Designing an antibody Fv against a PerC family regulator

The starting design is an antibody Fv modelled against a largely helical surface of a PerC family transcriptional regulator from Escherichia coli.

Target sequence: MIEDSKAFELEARGFYRRAAARWADVIMLVNSDEEREQAVKRRSACIRKVKGVTINRKTGKLQKFTGSHQSCTF

Starting design: VH: EVKLVESGGGLVKPGGSLKLSCAASGFDLEYGYMSWIRQTPEKRLEWVATIRGDEDSIYYPDSVKGRFTISKDNARNTLYLQMSSLRSGDTALYYCTRINPFNPQRTVWGQGTTVTVSS VL: DVLMTQTPLSLPVSLGDQASISCRSSQSLLDDFGDNLLEWYLQKPGQSPKLLIYKASNRYSGVPDRFSGSGSGTDFTLKISRVEAEDLGVYYCFQTLQETFTFGSGTKLEIK

The two are predicted to dock like this:
């Protein structure tokens, strides 16, 4: 069970770069492998949203998805 | 359940040495922060060592640097504090702790083991 | 290292009084995520320290609402609105921004 409310708050506000950074720290701080796997998955999802990488189905090549730029500051 | 059990405290003469142990259960020492924190007879809480489980990052205050060594054995899930050149000022109840800076409600303290440095 | 300065060192009160304890750090405790990594602990005789307040102002579960924490950056305050007998003991501030996790010197709350 993941209990880091700040990481979820950052995700909910669309601050994916900062959320990914927070999840990286959470990975080191949780007690169980189950929680750690959940945090790793959350971090990976945040990173994908920041970078916006997808596959062009017509060319088969990687394209950057630039629909959202998440430069987050508090 | 996360649990920390300290052992190895006792009476020792000034200049002596002692090795404390902390048996951990419910998590792997490869992750997070483990620290030794002591409480003096004057009721001061003093941090004495930290080790980060994912790196070889180790920290000490000047008051114990060079005399104390924190270490761990991941296979036995046990944290250690090797103390040498002990002084009367090192007399304290020594706590093993697992500190979670982001979720302090997850921080765990052991019950402590007493070290008395006396002639 | 982050130096933590608590005042007062001793705080004599009568039951029912308001109490206020100050903690000052030598550098900001505000982390990159907008949280102040400052905790308050109470230690009663014969017990291990118990968490009261985390992230400067959040009460830990089961802590009465007469306890409140405030402050940001380098200046922090713990207030007890109406001191009760079970509140007596030594209060510590504690920083976890740096891995050199350091405590204030403690404030003994005692009856006049």
């Amino acid at each position: 069970m993941i209990e880091d409310s700040k990481a979820f708050e950052l995700e909910a506000r669309g601050f994916y770069r900062r959320a990914a950074a927070r999840w990286a720290d959470v990975i080191m701080l949780v007690n169980s492998d189950e929680e750690r796997e959940q945090a790793v998955k959350r971090r990976s999802a945040c990173i994908r949203k920041v970078k916006g990488v997808t596959i062009n189905r017509k060319t088969g090549k990687l394209q950057k998805f630039t629909g959202s730029h998440q430069s987050c500051t508090f | 359940e996360v649990k920390l059990v300290e052992s190895g405290g006792g009476l020792v003469k000034p200049g002596g040495s002692l090795k404390l142990s902390c048996a951990a259960s419910g998590f792997d020492l490869e992750y997070g922060y483990m620290s030794w924190i002591r409480q003096t007879p004057e009721k001061r809480l003093e941090w004495v060592a930290t080790i980060r489980g994912d790196e070889d990052s180790i920290y000490y205050p000047d008051s114990v640097k060079g005399r104390f060594t924190i270490s761990k054995d991941n296979a036995r899930n046990t944290l250690y504090l090797q103390m040498s050149s002990l002084r009367s000022g090192d007399t304290a109840l020594y706590y093993c702790t697992r500190i979670n800076p982001f979720n302090p409600q997850r921080t765990v303290w052991g019950q402590g083991t007493t070290v008395t440095v006396s002639s | 290292d982050v130096l933590m300065t608590q005042t007062p060192l001793s705080l004599p009160v009568s039951l029912g009084d308001q109490a206020s304890i100050s903690c000052r750090s030598s550098q900001s405790l505000l982390d990159d995520f907008g949280d102040n990594l400052l905790e308050w602990y109470l230690q009663k005789p014969g017990q291990s320290p118990k968490l009261l307040i985390y992230k400067a102002s959040n009460r830990y579960s089961g802590v009465p609402d007469r306890f409140s924490g405030s402050g940001s950056g380098t200046d922090f305050t713990l207030k007890i609105s109406r001191v009760e007998a079970e509140d007596l003991g030594v209060y510590y501030c504690f920083q976890t921004l740096q891995e050199t996790f350091t405590f204030g010197s403690g404030t003994k709350l005692e009856i006049k």

All structures and binding effects described here come from computation, not measurement. Binder residues carry H: for the heavy chain or L: for the light chain, and target residues have no prefix. Numbering runs sequentially along each chain rather than following an antibody scheme.

At the start, the heavy-chain loops gather around Met28, Leu29 and Asn31, with H:Tyr33, H:Asn100, H:Pro101 and H:Phe102 all resting against Leu29. The light chain's CDR-L1 reaches a neighbouring patch that includes Lys6, Leu10 and Arg18. Each step makes one replacement in the best design so far and is judged against that design.

Step 1. H:Pro101, in CDR-H3, lies against Leu29. If you tried H:Pro101Ala, what outcome for binding would you anticipate? Prediction: a decline. The variant has no reliable placement on the target. Alanine offers the leucine less nonpolar surface and frees a backbone that the proline ring restrains, and either change could be responsible. The proline stays.

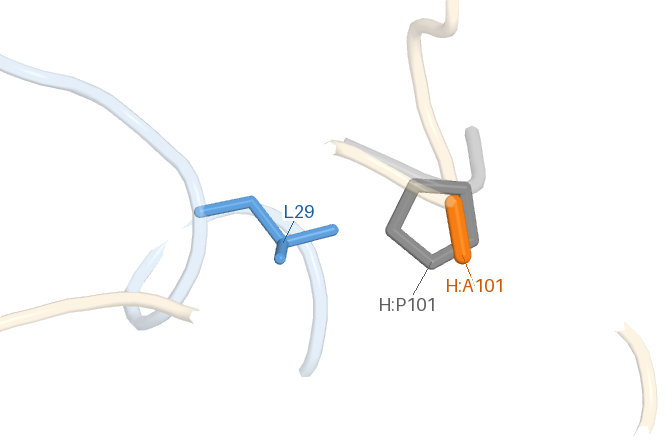
H:Pro101Ala overlaid on the earlier pose beside Leu29, with the old side chain in gray, the new one in orange and the target in blue. The close-ups each come from a single predicted structure, whose polar contacts are dashed; the text counts only contacts that most of the models share.

Step 2. H:Asp54, in CDR-H2, touches Met28. Can H:Asp54Ser be regarded as beneficial for engagement of the target? Prediction: no, it is detrimental, and it is dropped. How this variant sits is uncertain. Serine is shorter and uncharged, but the contacts do not explain why it fares worse.

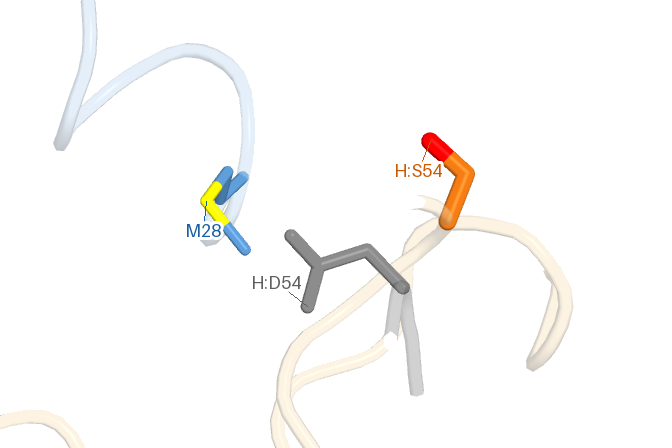
H:Asp54Ser, shown with the target's Met28.

Step 3. H:Gly32, in CDR-H1, forms a hydrogen bond from its own backbone to that of Met28. Is H:Gly32Phe an upgrade for binding over the best design so far? Prediction: no, it's a downgrade, and no dependable binding arrangement emerges. Glycine lets two backbones approach closely, so there is probably little room here for an aromatic ring.

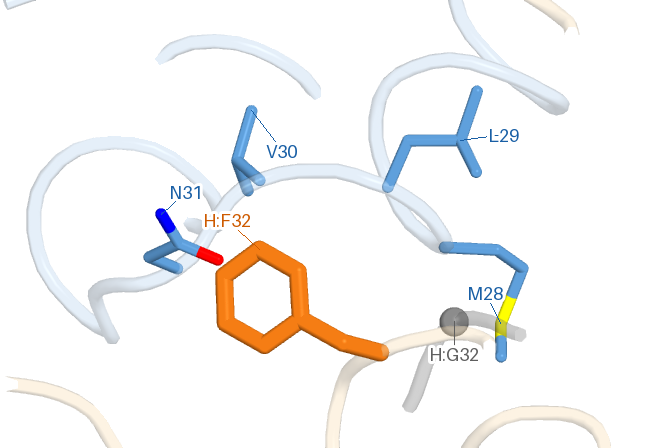
H:Gly32Phe overlaid on the earlier pose, with the target's Met28, Leu29, Val30 and Asn31.

Step 4. H:Arg106, in CDR-H3, makes salt bridges with Glu3 and Glu35. What would you expect H:Arg106Leu to do to binding? Prediction: a decline. The model cannot place the variant with any assurance. Leucine has no charge to offer either glutamate, which suggests that this acidic spot is better served by the arginine.

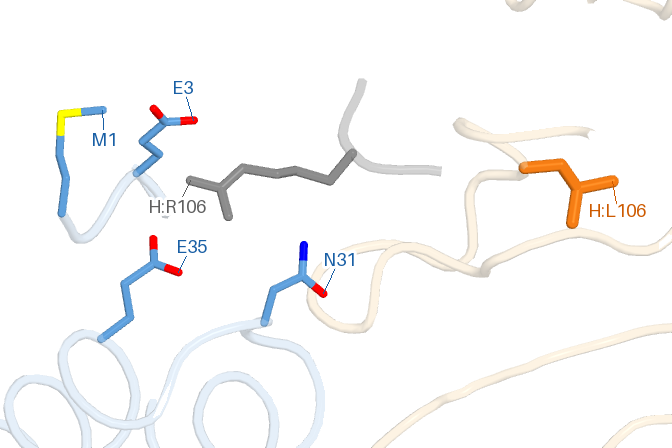
H:Arg106Leu overlaid on the earlier pose, with the target's Met1, Glu3, Asn31 and Glu35.

Step 5. H:Gly32 still has its backbone hydrogen bond to Met28. Can the polar replacement H:Gly32Gln be regarded as beneficial for binding? Prediction: no, it is detrimental. The new contacts cannot be read reliably. Since flexible glutamine loses ground as phenylalanine does, the likely trouble is added bulk or the loss of glycine's backbone freedom.

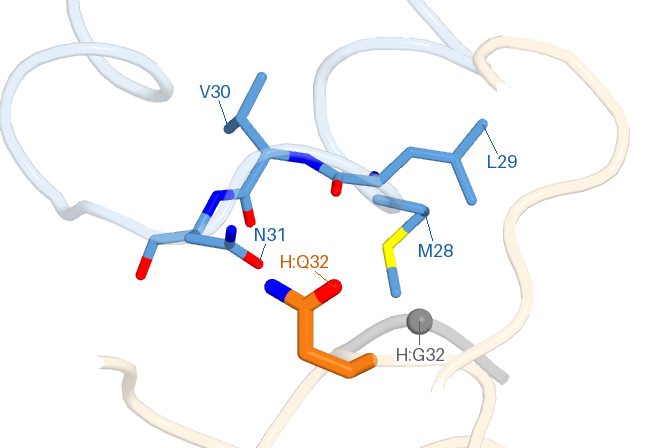
H:Gly32Gln overlaid on the earlier pose, beside the target stretch from Met28 to Asn31.

Step 6. H:Phe102, in CDR-H3, spreads its ring across Arg22, Asp25 and Leu29. Is H:Phe102Asp an upgrade for binding? Prediction: no, it's a downgrade, and the complex becomes poorly defined. Aspartate might in principle pair with Arg22, but it probably gives up broad contact along the helix while bringing a negative charge close to Asp25.

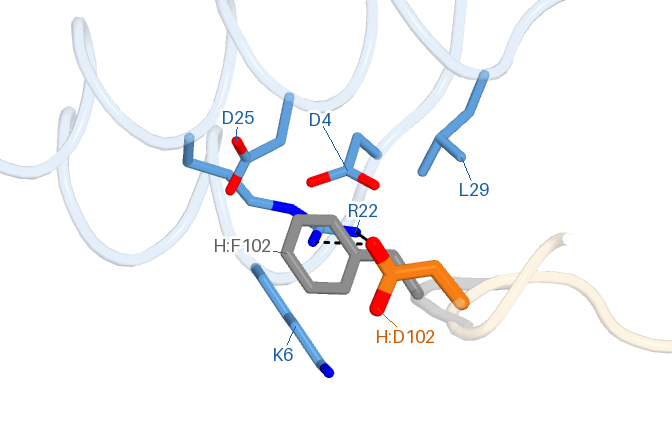
H:Phe102Asp, shown with the target's Asp4, Lys6, Arg22, Asp25 and Leu29.

Step 7. H:Tyr31, in CDR-H1, leans on Arg36. If you tried H:Tyr31Asp, how would you expect binding to respond? Prediction: a decline. The variant finds no convincing position. An acid near an arginine looks attractive, yet the tyrosine's broad face probably suits that side chain better than a short carboxylate, which may not reach it.

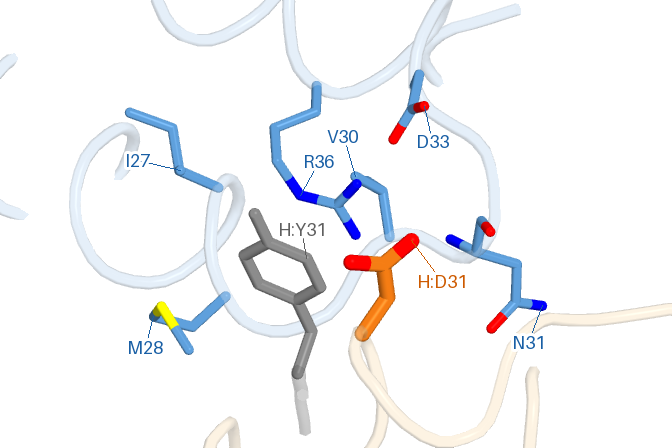
H:Tyr31Asp overlaid on the earlier pose, with target residues including Met28, Asp33 and Arg36.

Step 8. H:Gly32 remains bonded to the Met28 backbone. Is H:Gly32Tyr beneficial for engagement of the target? Prediction: no, it is detrimental, and the binder's placement is again doubtful. Tyrosine joins phenylalanine and glutamine in suggesting that large side chains do not fit here, though small ones are untested.

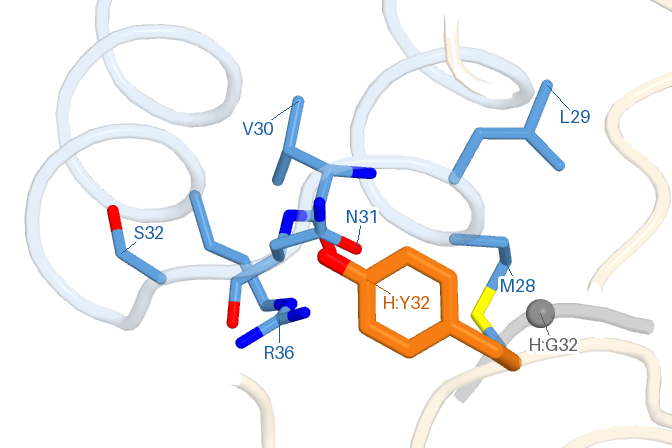
H:Gly32Tyr overlaid on the earlier pose, with the target's Met28 through Ser32 and Arg36.

Step 9. L:Asp31, in CDR-L1, only grazes Arg22. Is L:Asp31Ile an upgrade for binding over the best design so far? Prediction: no, it's a downgrade, so the starting design still stands. No trustworthy pose results. With Lys6, Arg18 and Arg22 facing this loop, an acidic residue may help even with little direct contact, in a way that nonpolar isoleucine cannot.

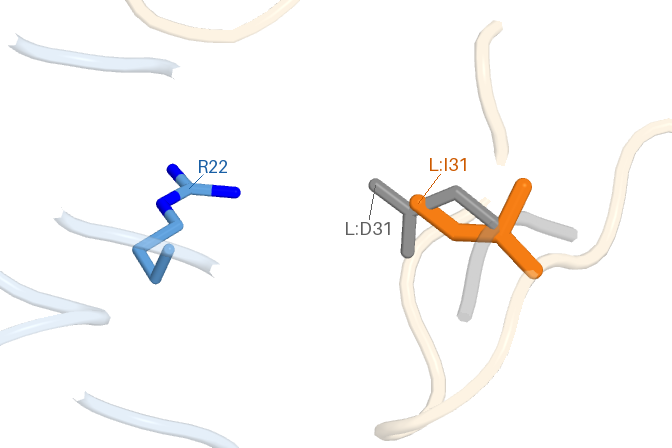
L:Asp31Ile overlaid on the earlier pose, with the target's Arg22.

Step 10. H:Asp54 still rests against Met28. If you tried H:Asp54Gln, what outcome for binding would you anticipate? Prediction: an improvement, and the replacement is carried forward. The glutamine has no consistent partner on the target, but the interface shifts. H:Arg52 gains a salt bridge with Asp25, H:Arg98 gains a hydrogen bond to the Met28 backbone, and H:Tyr33 takes over from H:Gly32 in bonding backbone to backbone with Met28. L:Phe33 loses its contact with Arg22, while L:Lys55 escapes that residue's like charge. The benefit thus seems indirect. Removing the acid may free H:Arg52 to pair with Asp25, but serine also removes it and fares worse, so glutamine's size or its effect on loop shape presumably matters too.

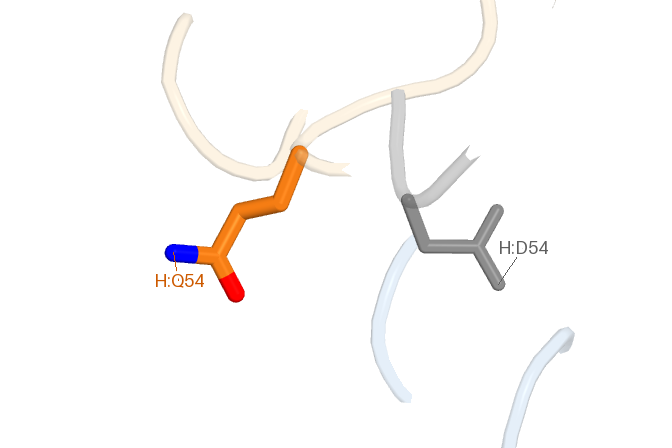
H:Asp54Gln with the old binder overlaid on the new pose, where no target residue is near enough to draw.

Step 11. H:Arg98, in CDR-H3, now hydrogen-bonds to Asn31 and to the backbone of Met28, Leu29 and Val30, and it also lies against Leu29. Can H:Arg98Val be regarded as beneficial for binding? Prediction: no, it is strongly detrimental. The variant lacks a credible bound position. Backbone carbonyls at the end of a helix are open to hydrogen-bond donors, and the likely problem is that valine's short side chain has none.

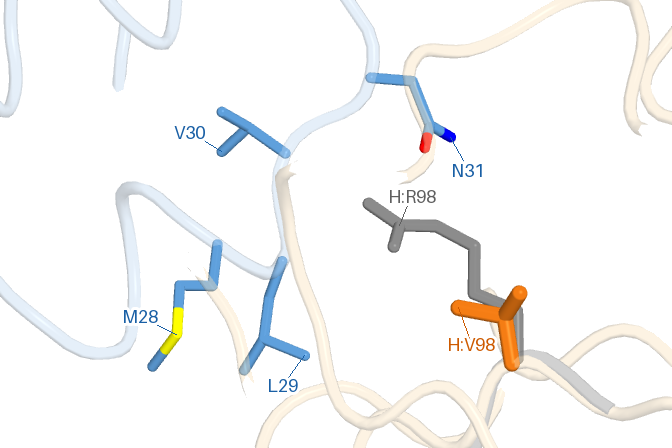
H:Arg98Val overlaid on the earlier pose, with the target's Met28, Leu29, Val30 and Asn31.

Step 12. L:Asp32, in CDR-L1, forms a salt bridge with Arg18 in the best design so far. Is L:Asp32Glu an upgrade for binding? Prediction: yes, it's an upgrade, and it is kept alongside H:Asp54Gln. Glutamate makes the same salt bridge, so the contacts alone do not account for the gain. Its extra methylene may let the charges meet in a more comfortable geometry.

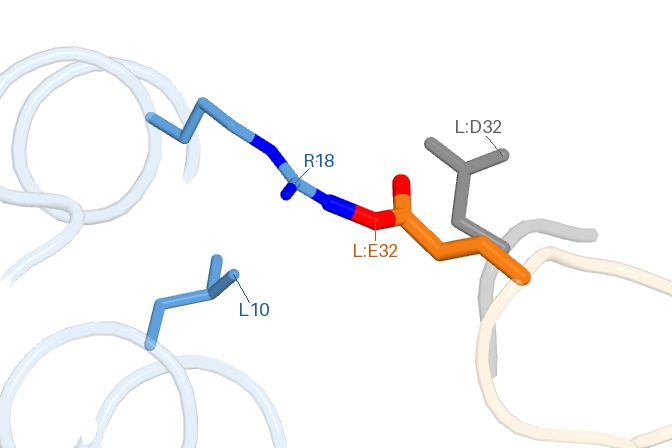
L:Asp32Glu, shown with the target's Leu10 and Arg18.

Step 13. H:Arg98 retains its hydrogen bonds to Asn31 and the backbone from Met28 to Val30. What outcome for binding would you anticipate from H:Arg98Ala? Prediction: a steep decline, with no clear docking arrangement. Small, unbranched alanine suffers as valine does, which points to the loss of arginine's reach and hydrogen bonds rather than to crowding by the new residue.

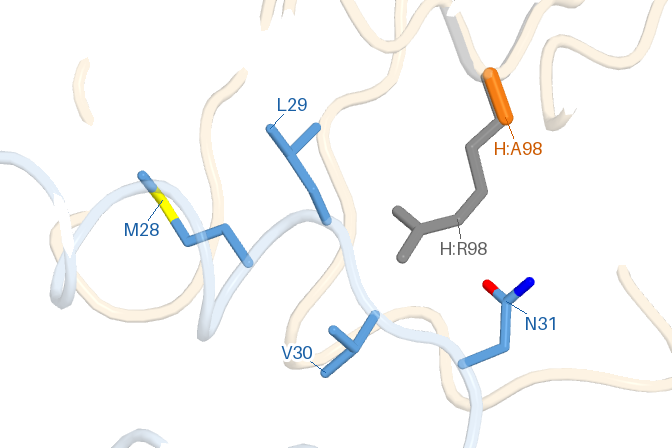
H:Arg98Ala overlaid on the earlier pose, beside the target stretch from Met28 to Asn31.

Step 14. H:Tyr31 continues to lie against Arg36. Can H:Tyr31Val be regarded as beneficial for engagement of the target? Prediction: no, it is highly detrimental. The modelled complex is too uncertain to show new contacts. Neither an acid nor a small hydrophobic residue stands in for tyrosine, so a large aromatic surface against the arginine is probably what counts.

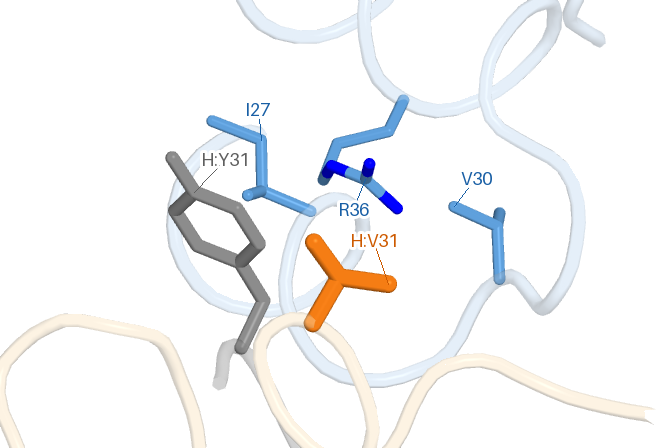
H:Tyr31Val overlaid on the earlier pose, with the target's Ile27, Val30 and Arg36.

Step 15. L:Glu32 pairs with Arg18 through a salt bridge. Is L:Glu32Gln an upgrade for binding over the best design so far? Prediction: no, it's a large downgrade, and the glutamate stays. Glutamine loses the bridge and merely brushes Phe74. Across the interface, H:Arg52 parts from Asp25, and H:Arg98 loses its bond to the Met28 backbone and comes near the like-charged Arg36. The backbone pairing with Met28 returns from H:Tyr33 to H:Gly32, and H:Tyr31 gains contact with Met28. Because glutamine is nearly the same size as glutamate, the negative charge appears to help hold the whole binder in position.

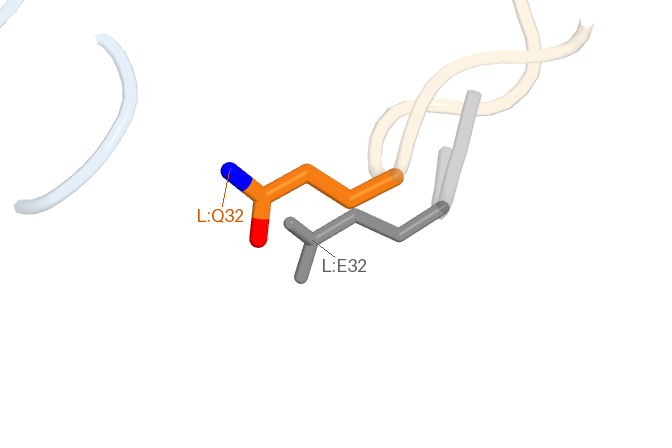
L:Glu32Gln with the old binder overlaid on the new pose and no target residue within drawing range.

Step 16. H:Gly53, in CDR-H2, makes only glancing contact with Met28. If you tried H:Gly53Pro, what outcome for binding would you anticipate? Prediction: a large improvement, and the replacement is kept. Proline settles against Met28. Its ring probably gives the methionine a nonpolar surface that glycine lacks, and it may also stiffen the loop in a suitable shape.

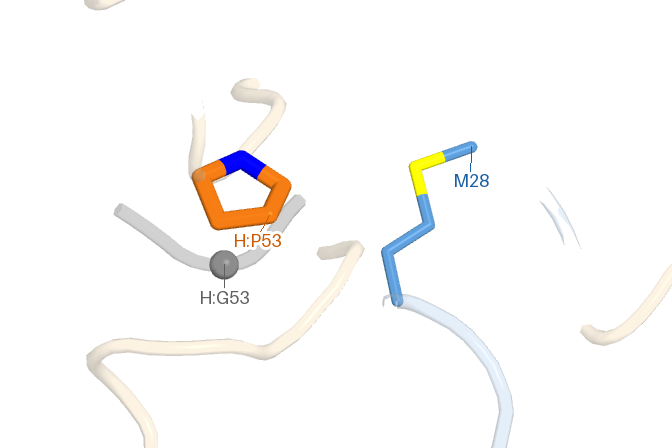
H:Gly53Pro, shown with the target's Met28.

The best design overall is H:Gly53Pro/H:Asp54Gln/L:Asp32Glu. It is predicted to bind far better than the starting design, and its interface is modelled with confidence.

Final design: VH: EVKLVESGGGLVKPGGSLKLSCAASGFDLEYGYMSWIRQTPEKRLEWVATIRPQEDSIYYPDSVKGRFTISKDNARNTLYLQMSSLRSGDTALYYCTRINPFNPQRTVWGQGTTVTVSS VL: DVLMTQTPLSLPVSLGDQASISCRSSQSLLDEFGDNLLEWYLQKPGQSPKLLIYKASNRYSGVPDRFSGSGSGTDFTLKISRVEAEDLGVYYCFQTLQETFTFGSGTKLEIK

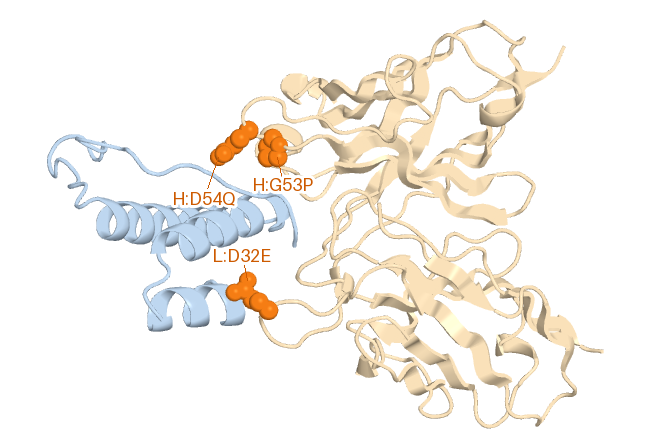
The whole final complex, with the target in pale blue, the binder in pale orange and the side chains of H:Gly53Pro/H:Asp54Gln/L:Asp32Glu as orange spheres.

What the predictions favor is a binder that encloses Met28 and Leu29 with nonpolar surface and hydrogen-bonds to the backbone where their helix ends. H:Arg98 is central, apparently for its length and its hydrogen-bond donors. Rings supply much of the surrounding fit: H:Pro53 on Met28, H:Pro101 on Leu29, H:Phe102 along the helix from Arg22 to Leu29, and H:Tyr31 on Arg36. H:Tyr33 touches both Met28 and Leu29, though no step tests it.

Around that core, the predictions favor complementary charges. CDR-L1 does best with acids, namely L:Glu32 for Arg18 and L:Asp31, which joins the untested L:Asp35 at Lys6 in the final model. The heavy chain meets acidic target residues with arginines, H:Arg106 at Glu35 and the untested H:Arg52 at Asp25. H:Gln54 is preferred to aspartate or serine, seemingly for indirect reasons. The changes to avoid, on these predictions, are putting a large side chain in place of H:Gly32, trading the contacting rings for smaller side chains, and removing the charged side chains of H:Arg98, H:Arg106, L:Asp31 or L:Glu32.